The target is the bacterial ribosomal silencing factor RsfS.

Target sequence: MYVIMTSRTLARKLAKVIVDHKGQDIVVLDFRKHSGFTDFFVICSGTSDRHVKAITDALDEELIKLKEKPIGREGYSLGHWSVLDYGNVVVHIFHALERKYYRLDQLWYDIPRISFKDITV

Starting nanobody, numbered sequentially: QVQLQESGGGLVQPGGSLRLSCAASGRISGVRLTSWFRQAPGKEREFVAVALSGSNRTFYADSVQGRFTVSRDDAKNTVYLQMNSLKPEDTAVYYCAIFSMTSSGRLEIYWGQGTQVTVSA

The two are predicted to dock like this:
Amino acid sequence: MYVIMTSRTLARKLAKVIVDHKGQDIVVLDFRKHSGFTDFFVICSGTSDRHVKAITDALDEELIKLKEKPIGREGYSLGHWSVLDYGNVVVHIFHALERKYYRLDQLWYDIPRISFKDITV
Amino acid sequence: QVQLQESGGGLVQPGGSLRLSCAASGRISGVRLTSWFRQAPGKEREFVAVALSGSNRTFYADSVQGRFTVSRDDAKNTVYLQMNSLKPEDTAVYYCAIFSMTSSGRLEIYWGQGTQVTVSA
């Protein structure tokens, strides 16, 4: 018998890994009001393709420790946009320039955001 | 190269229905998200709906939940927005957007030109 981690707890743990690895502009979008999509997007930026890859690697290592397996994993080797899909949490790691160019922060402005008080910026 | 075109807008009475279409002029590979947005005169563009590619995972803005439905016809390479129980506050130009990951791992966002929906007595 084992306890299943909540999606909120998973999102918090991933956000902490992102902060510890200097990920920038962390946003957690809360989609929980309605079922059938995902519970959270965890969004961050890396400053270079190497930084995007390093953040992705750190997240993969944490998920192995948590015994969480992704449904999908895309874009890792190229360092421009990595997507880690864990069902109820989807992580997007963008190269900062592409995130800024497309004004991605404005697209989902009206989706509720959450913060985790014990995670330092 | 590839262009998106929305259609199906028009004038409708409150309580009526419309079905918007978003058709691509060619093949878009690497589609990850499809989304609908709208913009009323004098207001900022707002989120309407999003669907994760290759799944039935969809999410809707509170203002349209239960009234609007996203669907897809893969044979026609077309995304639809079924809008029921229309209200005057749904009056806006509606845009579709396709988020794709290119073969080089870059984000590419395709936007349509918009279609006007007007709901008035």
């Amino acid at each position: 018998m084992y306890v299943i981690m909540t999606s909120r707890t998973l999102a918090r743990k991933l956000a902490k890994v992102i902060v510890d690895h200097k990920g920038q502009d962390i946003v957690v979008l809360d989609f929980r009001k309605h079922s059938g999509f995902t519970d959270f997007f965890v969004i961050c930026s890396g400053t270079s393709d190497r930084h995007v890859k390093a953040i992705t690697d750190a997240l993969d290592e944490e998920l192995i420790k948590l015994k969480e397996k992704p449904i999908g994993r895309e874009g890792y080797s190229l360092g421009h946009w990595s997507v880690l899909d864990y069902g109820n949490v989807v992580v997007h790691i963008f190269h900062a320039l592409e995130r800024k160019y497309y004004r991605l922060d404005q697209l989902w402005y009206d989706i509720p955001r959450i913060s985790f008080k014990d995670i330092t910026v | 190269q590839v262009q998106l075109q929305e259609s199906g807008g028009g004038l409708v009475q409150p309580g009526g229905s419309l079905r918007l279409s978003c058709a691509a002029s060619g093949r878009i590979s690497g589609v990850r998200l499809t989304s609908w947005f709208r913009q009323a005169p004098g207001k900022e563009r707002e989120f309407v709906a999003v669907a994760l590619s290759g799944s039935n995972r969809t999410f809707y803005a509170d203002s349209v939940q239960g009234r609007f439905t996203v669907s897809r016809d893969d044979a026609k390479n077309t995304v639809y927005l079924q809008m029921n129980s229309l209200k005057p506050e749904d009056t806006a130009v509606y845009y579709c957007a396709i988020f794709s990951m290119t073969s080089s791992g870059r984000l590419e966002i395709y936007w349509g030109q918009g279609t006007q929906v007007t709901v008035s007595a």

All structures and outcomes here are computed predictions rather than measurements, and real binding may differ.

## Design 1: T58A/M101L

In the binder's CDR2, T58 makes a backbone-to-backbone hydrogen bond with target G36, while M101 in CDR3 rests against target E74, G75 and W81. The predicted verdict is neutral for binding, so the starting sequence remains the baseline. A58 keeps the hydrogen bond, which needs no side chain, and L101 meets the same target residues, suggesting that a similarly sized hydrophobic group can replace methionine.

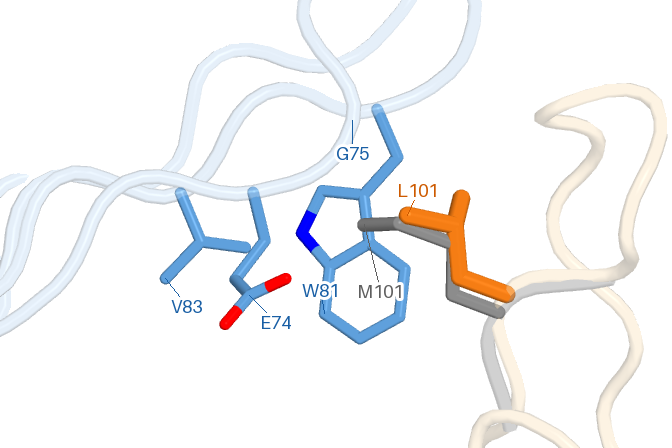
M101L beside target E74, G75, W81 and V83, with the old side chain gray, the new one orange and target residues blue. These views use one predicted model apiece and draw its polar contacts as dashes; the discussion ignores those that don't recur across predictions.

## Design 2: R32N/R57H

Binder R32 in CDR1 touches target W81 and forms a salt bridge with E74. Binder R57 lies along target G36 and F37, pairs with D85 and hydrogen-bonds to the G87 backbone. Here's the takeaway: predicted binding deteriorates sharply. No reliable pose emerges. Losing the salt bridges is a plausible cause, though neither substitution is tested alone.

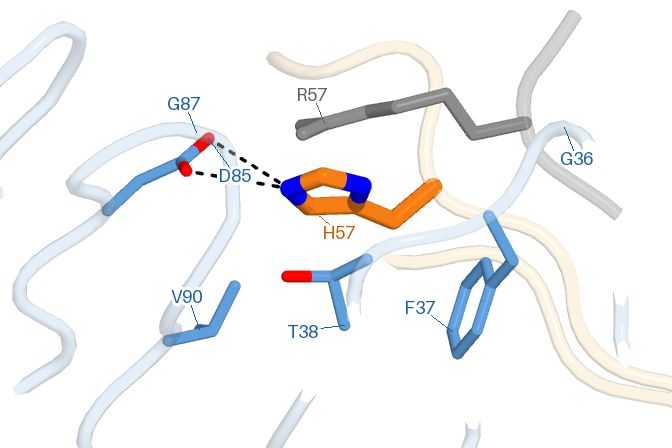
R57H near target G36, F37, D85 and G87.

## Design 3: R57F/T58F/G105S

Binder R57 and T58 hold the target around D85 and G36, while binder G105 grazes target L78, H80 and W81. This variant is expected to bind far less strongly than the baseline. Its placement is uncertain, but phenylalanine cannot supply arginine's charge or hydrogen bonds, which may contribute.

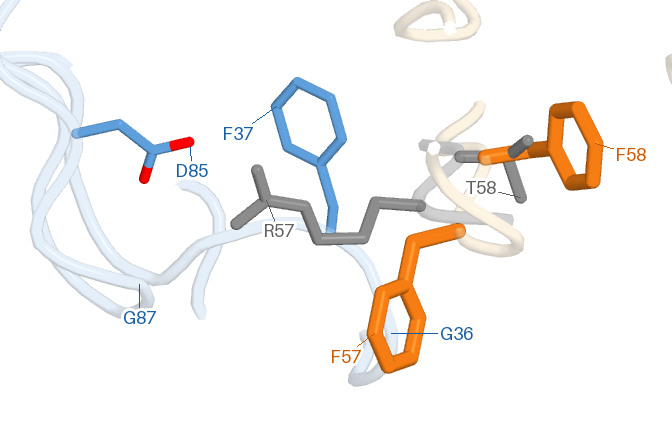
R57F/T58F laid onto the baseline pose, near target G36, F37, D85 and G87.

## Design 4: L52Y/R106N/E108V

Binder L52 contacts target F37, R106 meets target H80 and pairs with E98, and E108 brushes target Y102. The computed verdict is strongly destabilizing for binding. Without a dependable pose, crowding by tyrosine and loss of the salt bridge are only candidate explanations.

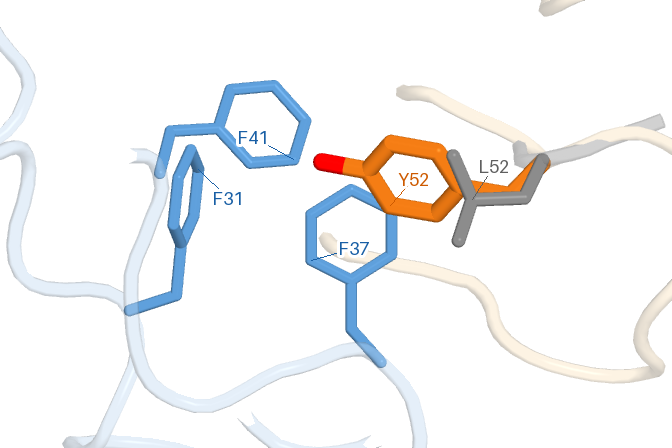
L52Y laid onto the baseline pose, near target F31, F37 and F41.

## Design 5: T34D

Binder T34 in CDR1 has no consistent contact with the target. The takeaway is that modelled binding falls steeply. No convincing complex forms, and contacts do not explain why. The added charge might disturb the nanobody's own packing.

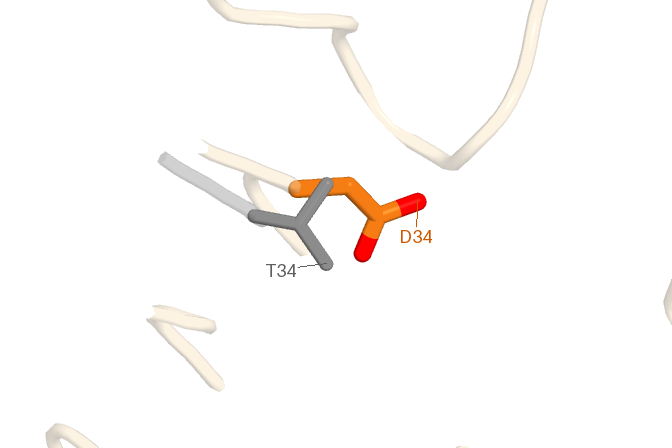
T34D, with no target residue close enough to draw.

## Design 6: S35E/R57L

Binder S35 just reaches target W108, and R57 supplies the salt bridge to target D85. The variant is predicted to bind much more weakly than the baseline. Its pose is unresolved. Leucine offers hydrophobic bulk without charge, so this result again hints that the pairing with D85 matters.

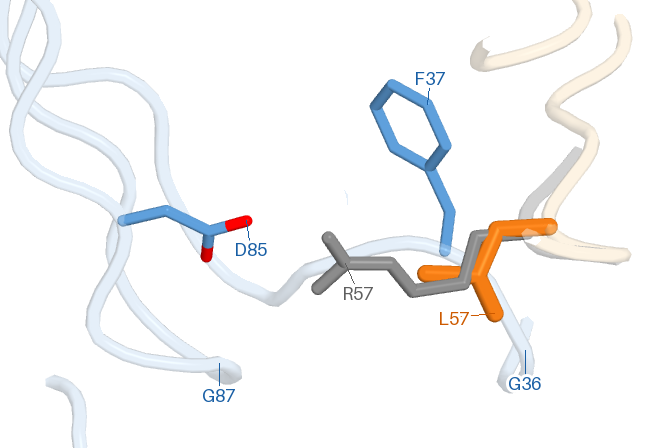
R57L laid onto the baseline pose, near target G36, F37, D85 and G87.

## Design 7: S35Y/R57Y

The same binder positions, beside target W108 and D85 respectively, now both become tyrosine. The predicted verdict is severely destabilizing for binding, with no trustworthy pose. Every design lacking R57 has fared similarly, which implicates its loss, although each carries other substitutions too.

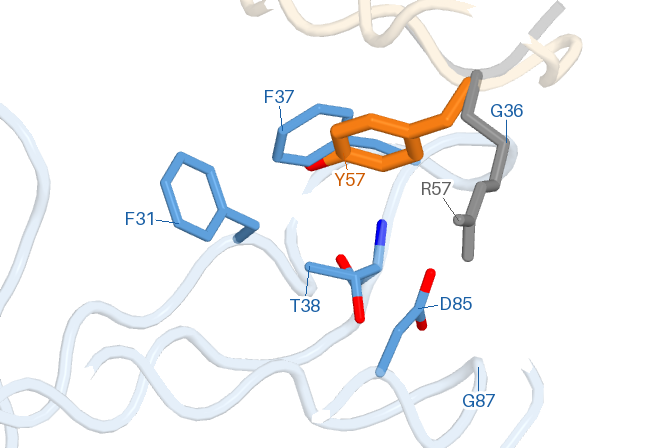
R57Y laid onto the baseline pose, near target G36, F37, D85 and G87.

## Design 8: L33T/V50I/E108I

Binder L33 sits against target W108, V50 against target F37, and E108 lightly against target Y102. Here's the takeaway: expected binding deteriorates. The nanobody docks differently, with T33 on target L107, I50 skimming target R103 and Q106, and I108 making no lasting contact. Altering two hydrophobic contacts together may undermine the original orientation.

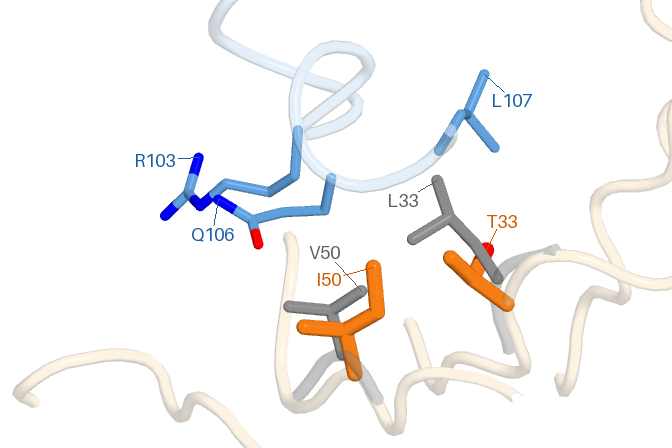
L33T/V50I near target R103, Q106 and L107, with the old binder laid onto the new pose.

## Design 9: I109V

Binder I109 in CDR3 leans on Y102 in a target helix. The variant is predicted to bind more strongly than the baseline, and I109V is carried forward. Valine keeps that contact, while binder F99 gains target W81 and L104, and S35 hydrogen-bonds to target W108. A close approach of like charges, binder E46 and target D110, also disappears. The smaller side chain may let the surfaces settle together differently.

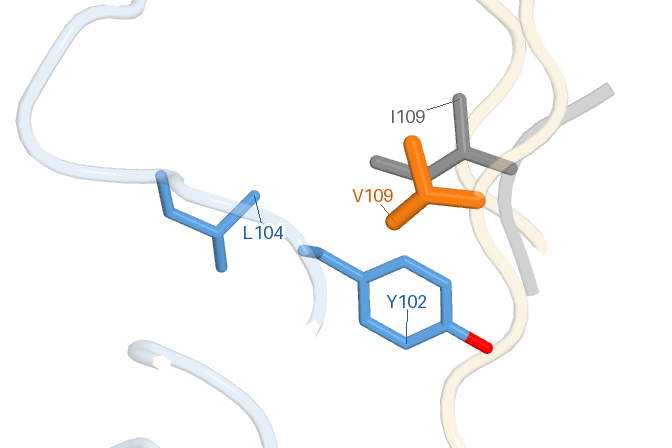
I109V beside target Y102 and L104.

## Design 10: F59P/F99V/G105R

Binder F59 nestles among target F31, H34 and F37, and F99 among target W81, L104, L107 and W108. Binder G105 skims target L78 and H80. The modelled verdict is heavily destabilizing for binding. No pose is credible, perhaps because two aromatic anchors vanish together, and proline may also distort the CDR2 backbone.

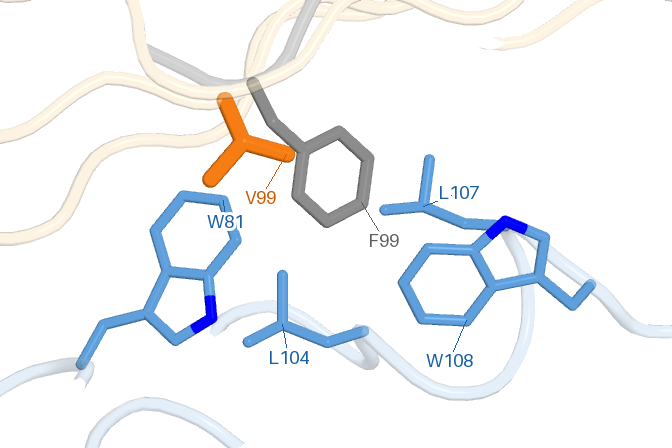
F99V among target W81, L104, L107 and W108.

## Design 11: V31L/T58A/F99L

Binder V31 has no stable target contact, T58 bonds to the target G36 backbone, and F99 occupies the hydrophobic patch around target W81. The takeaway is that predicted binding improves, and all three substitutions join the baseline.

L31 now reaches target E74, W81 and V83, while binder R32 gives up its contacts there, salt bridge included. L99 trades target W108 for F94, and A58 retains its backbone bond. Better hydrophobic packing around W81 is a likely reason, though no single substitution can take the credit.

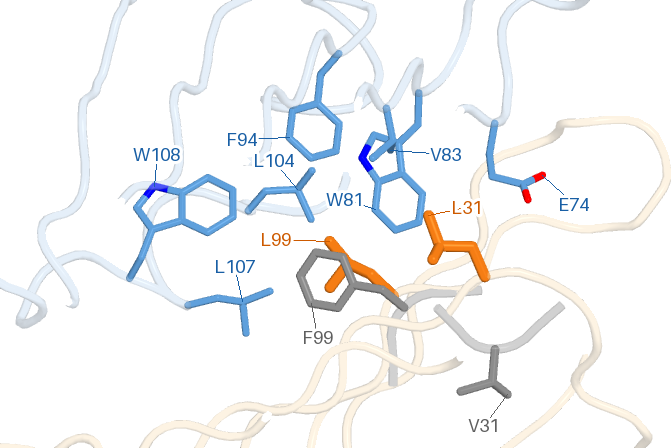
V31L/F99L near target E74, W81, V83, F94 and W108.

## Design 12: A58L/L107Y

Binder A58 bonds through its backbone to target G36, and binder L107 fits against target W81, F94 and Y102. The variant is computed to bind far less strongly than the baseline. It cannot be placed reliably. Tyrosine may be too bulky for this aromatic pocket, or leucine may crowd CDR2.

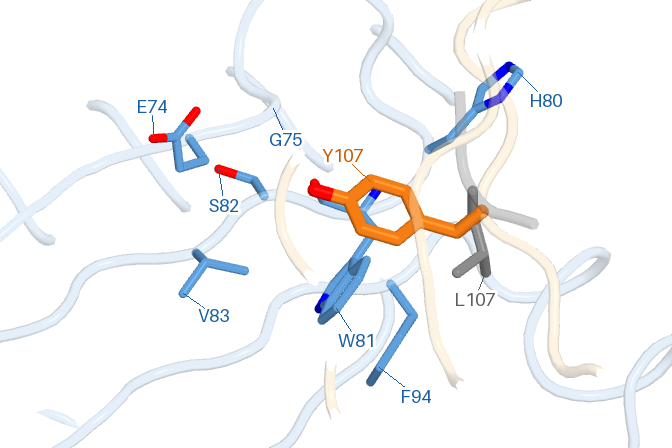
L107Y laid onto the baseline pose, near target H80, W81 and F94.

## Design 13: L107P/V109I

Binder L107 fills that same pocket, and V109 touches target Y102 and L104. The predicted verdict is stabilizing for binding, making this the new baseline. P107 contacts target W81, F94, E98 and L104, the restored I109 adds target L107, and binder R106 regains its salt bridge with target E98. Proline may stiffen CDR3 in a suitable shape. Since valine beat isoleucine earlier, the preference at 109 may depend on its neighbors.

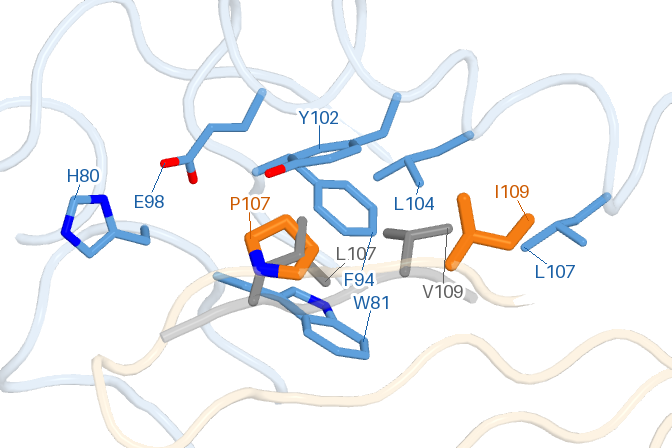
L107P/V109I near target W81, F94, E98, Y102, L104 and L107.

## Design 14: M101G/P107L

Binder M101 covers target E74, G75 and W81, while P107 meets target W81, F94, E98 and L104. Here's the takeaway: computed binding deteriorates. G101 loses steady contact. Binder L107 keeps most of proline's partners, but R106 lets go of target H80 and E98. Lost packing and a more flexible loop could both contribute.

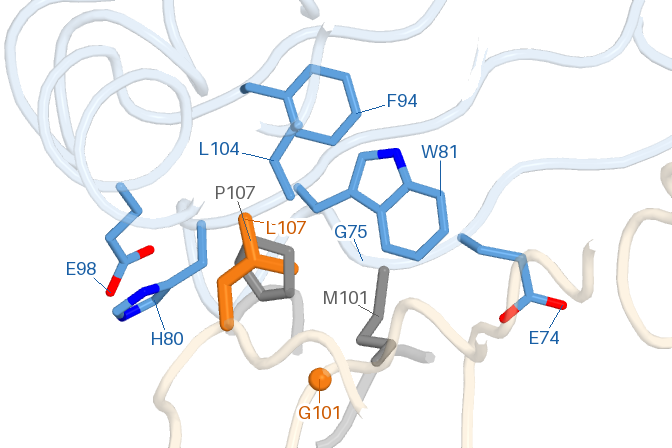
M101G/P107L near target E74, G75, W81, F94 and E98.

## Design 15: M101Q

Binder M101, on target E74, G75 and W81, now changes alone. The variant is expected to bind less strongly than the baseline. Glutamine touches W81 and hydrogen-bonds to its backbone, but loses E74 and G75. The new polar bond apparently fails to repay the lost nonpolar coverage, which leucine preserves in design 1.

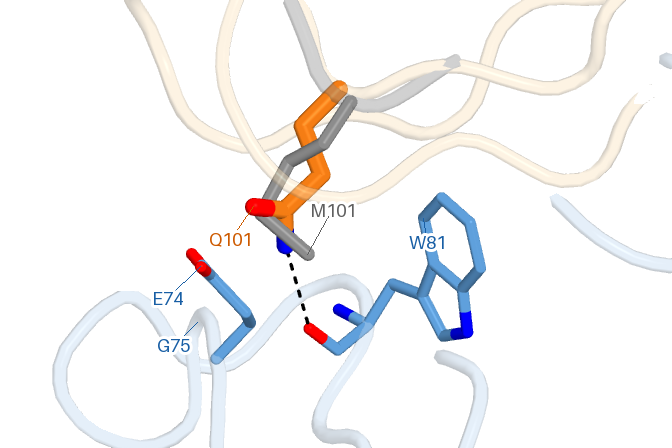
M101Q beside target E74, G75 and W81.

## Design 16: S35D/S104K/I109L

In this baseline, binder S35 lacks a steady partner, S104 brushes target L78 and H80, and I109 contacts target Y102, L104 and L107. The predicted verdict is neutral for binding, so the baseline stands. D35 hydrogen-bonds to target W108, K104 only grazes target L78, and L109 loses target L104. Small gains and losses may cancel.

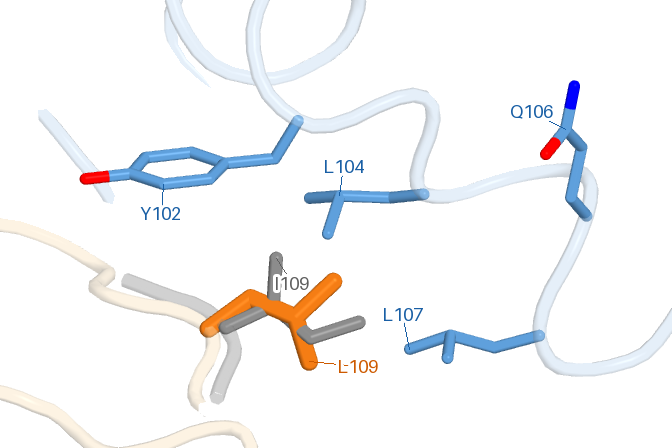
I109L near target Y102, L104, Q106 and L107.

## Design 17: F59Y

Binder F59 lies against target F31, H34, F37 and I111. The variant is predicted to bind about as strongly as the baseline, and is not kept. Tyrosine retains all but I111, suggesting that the aromatic ring does most of the work.

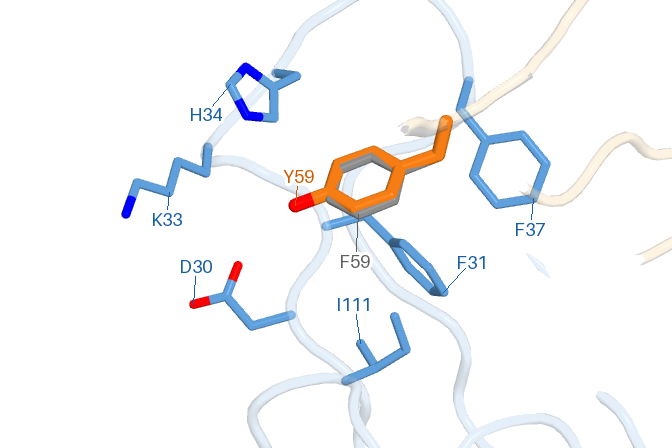
F59Y near target F31, H34, F37 and I111.

## What the target wants

The best overall is design 13, predicted to bind far better than the start. Its net substitutions are V31L/T58A/F99L/L107P.

Final sequence: QVQLQESGGGLVQPGGSLRLSCAASGRISGLRLTSWFRQAPGKEREFVAVALSGSNRAFYADSVQGRFTVSRDDAKNTVYLQMNSLKPEDTAVYYCAILSMTSSGRPEIYWGQGTQVTVSA

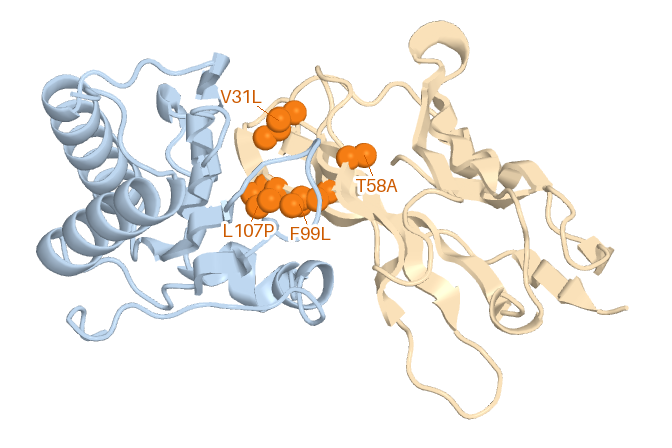
The final complex, with the target pale blue, the binder pale orange and side chains that differ from the start as orange spheres.

The predictions favor nonpolar side chains around target W81 and the nearby helical surface: leucine at binder positions 31 and 99, methionine or perhaps leucine at 101, proline at 107 and a branched aliphatic residue at 109. Beside them, binder R106 offers a positive charge to target E98.

At the target loop spanning F31 to F37, they favor an aromatic ring at binder position 59, a small residue at 58 whose backbone bonds to target G36, and arginine at 57 to pair with target D85. The framework adds support, with binder D62 pairing with target K33 and binder F37, F47 and W111 covering the region of target L107 and I111.

The predictions disfavor aspartate at binder position 34 and glutamine at 101, each tested alone. Combined substitutions also warn, less conclusively, against replacing R57, placing bulky residues at 58 or 107, or stripping the packing from 59, 99 or 101.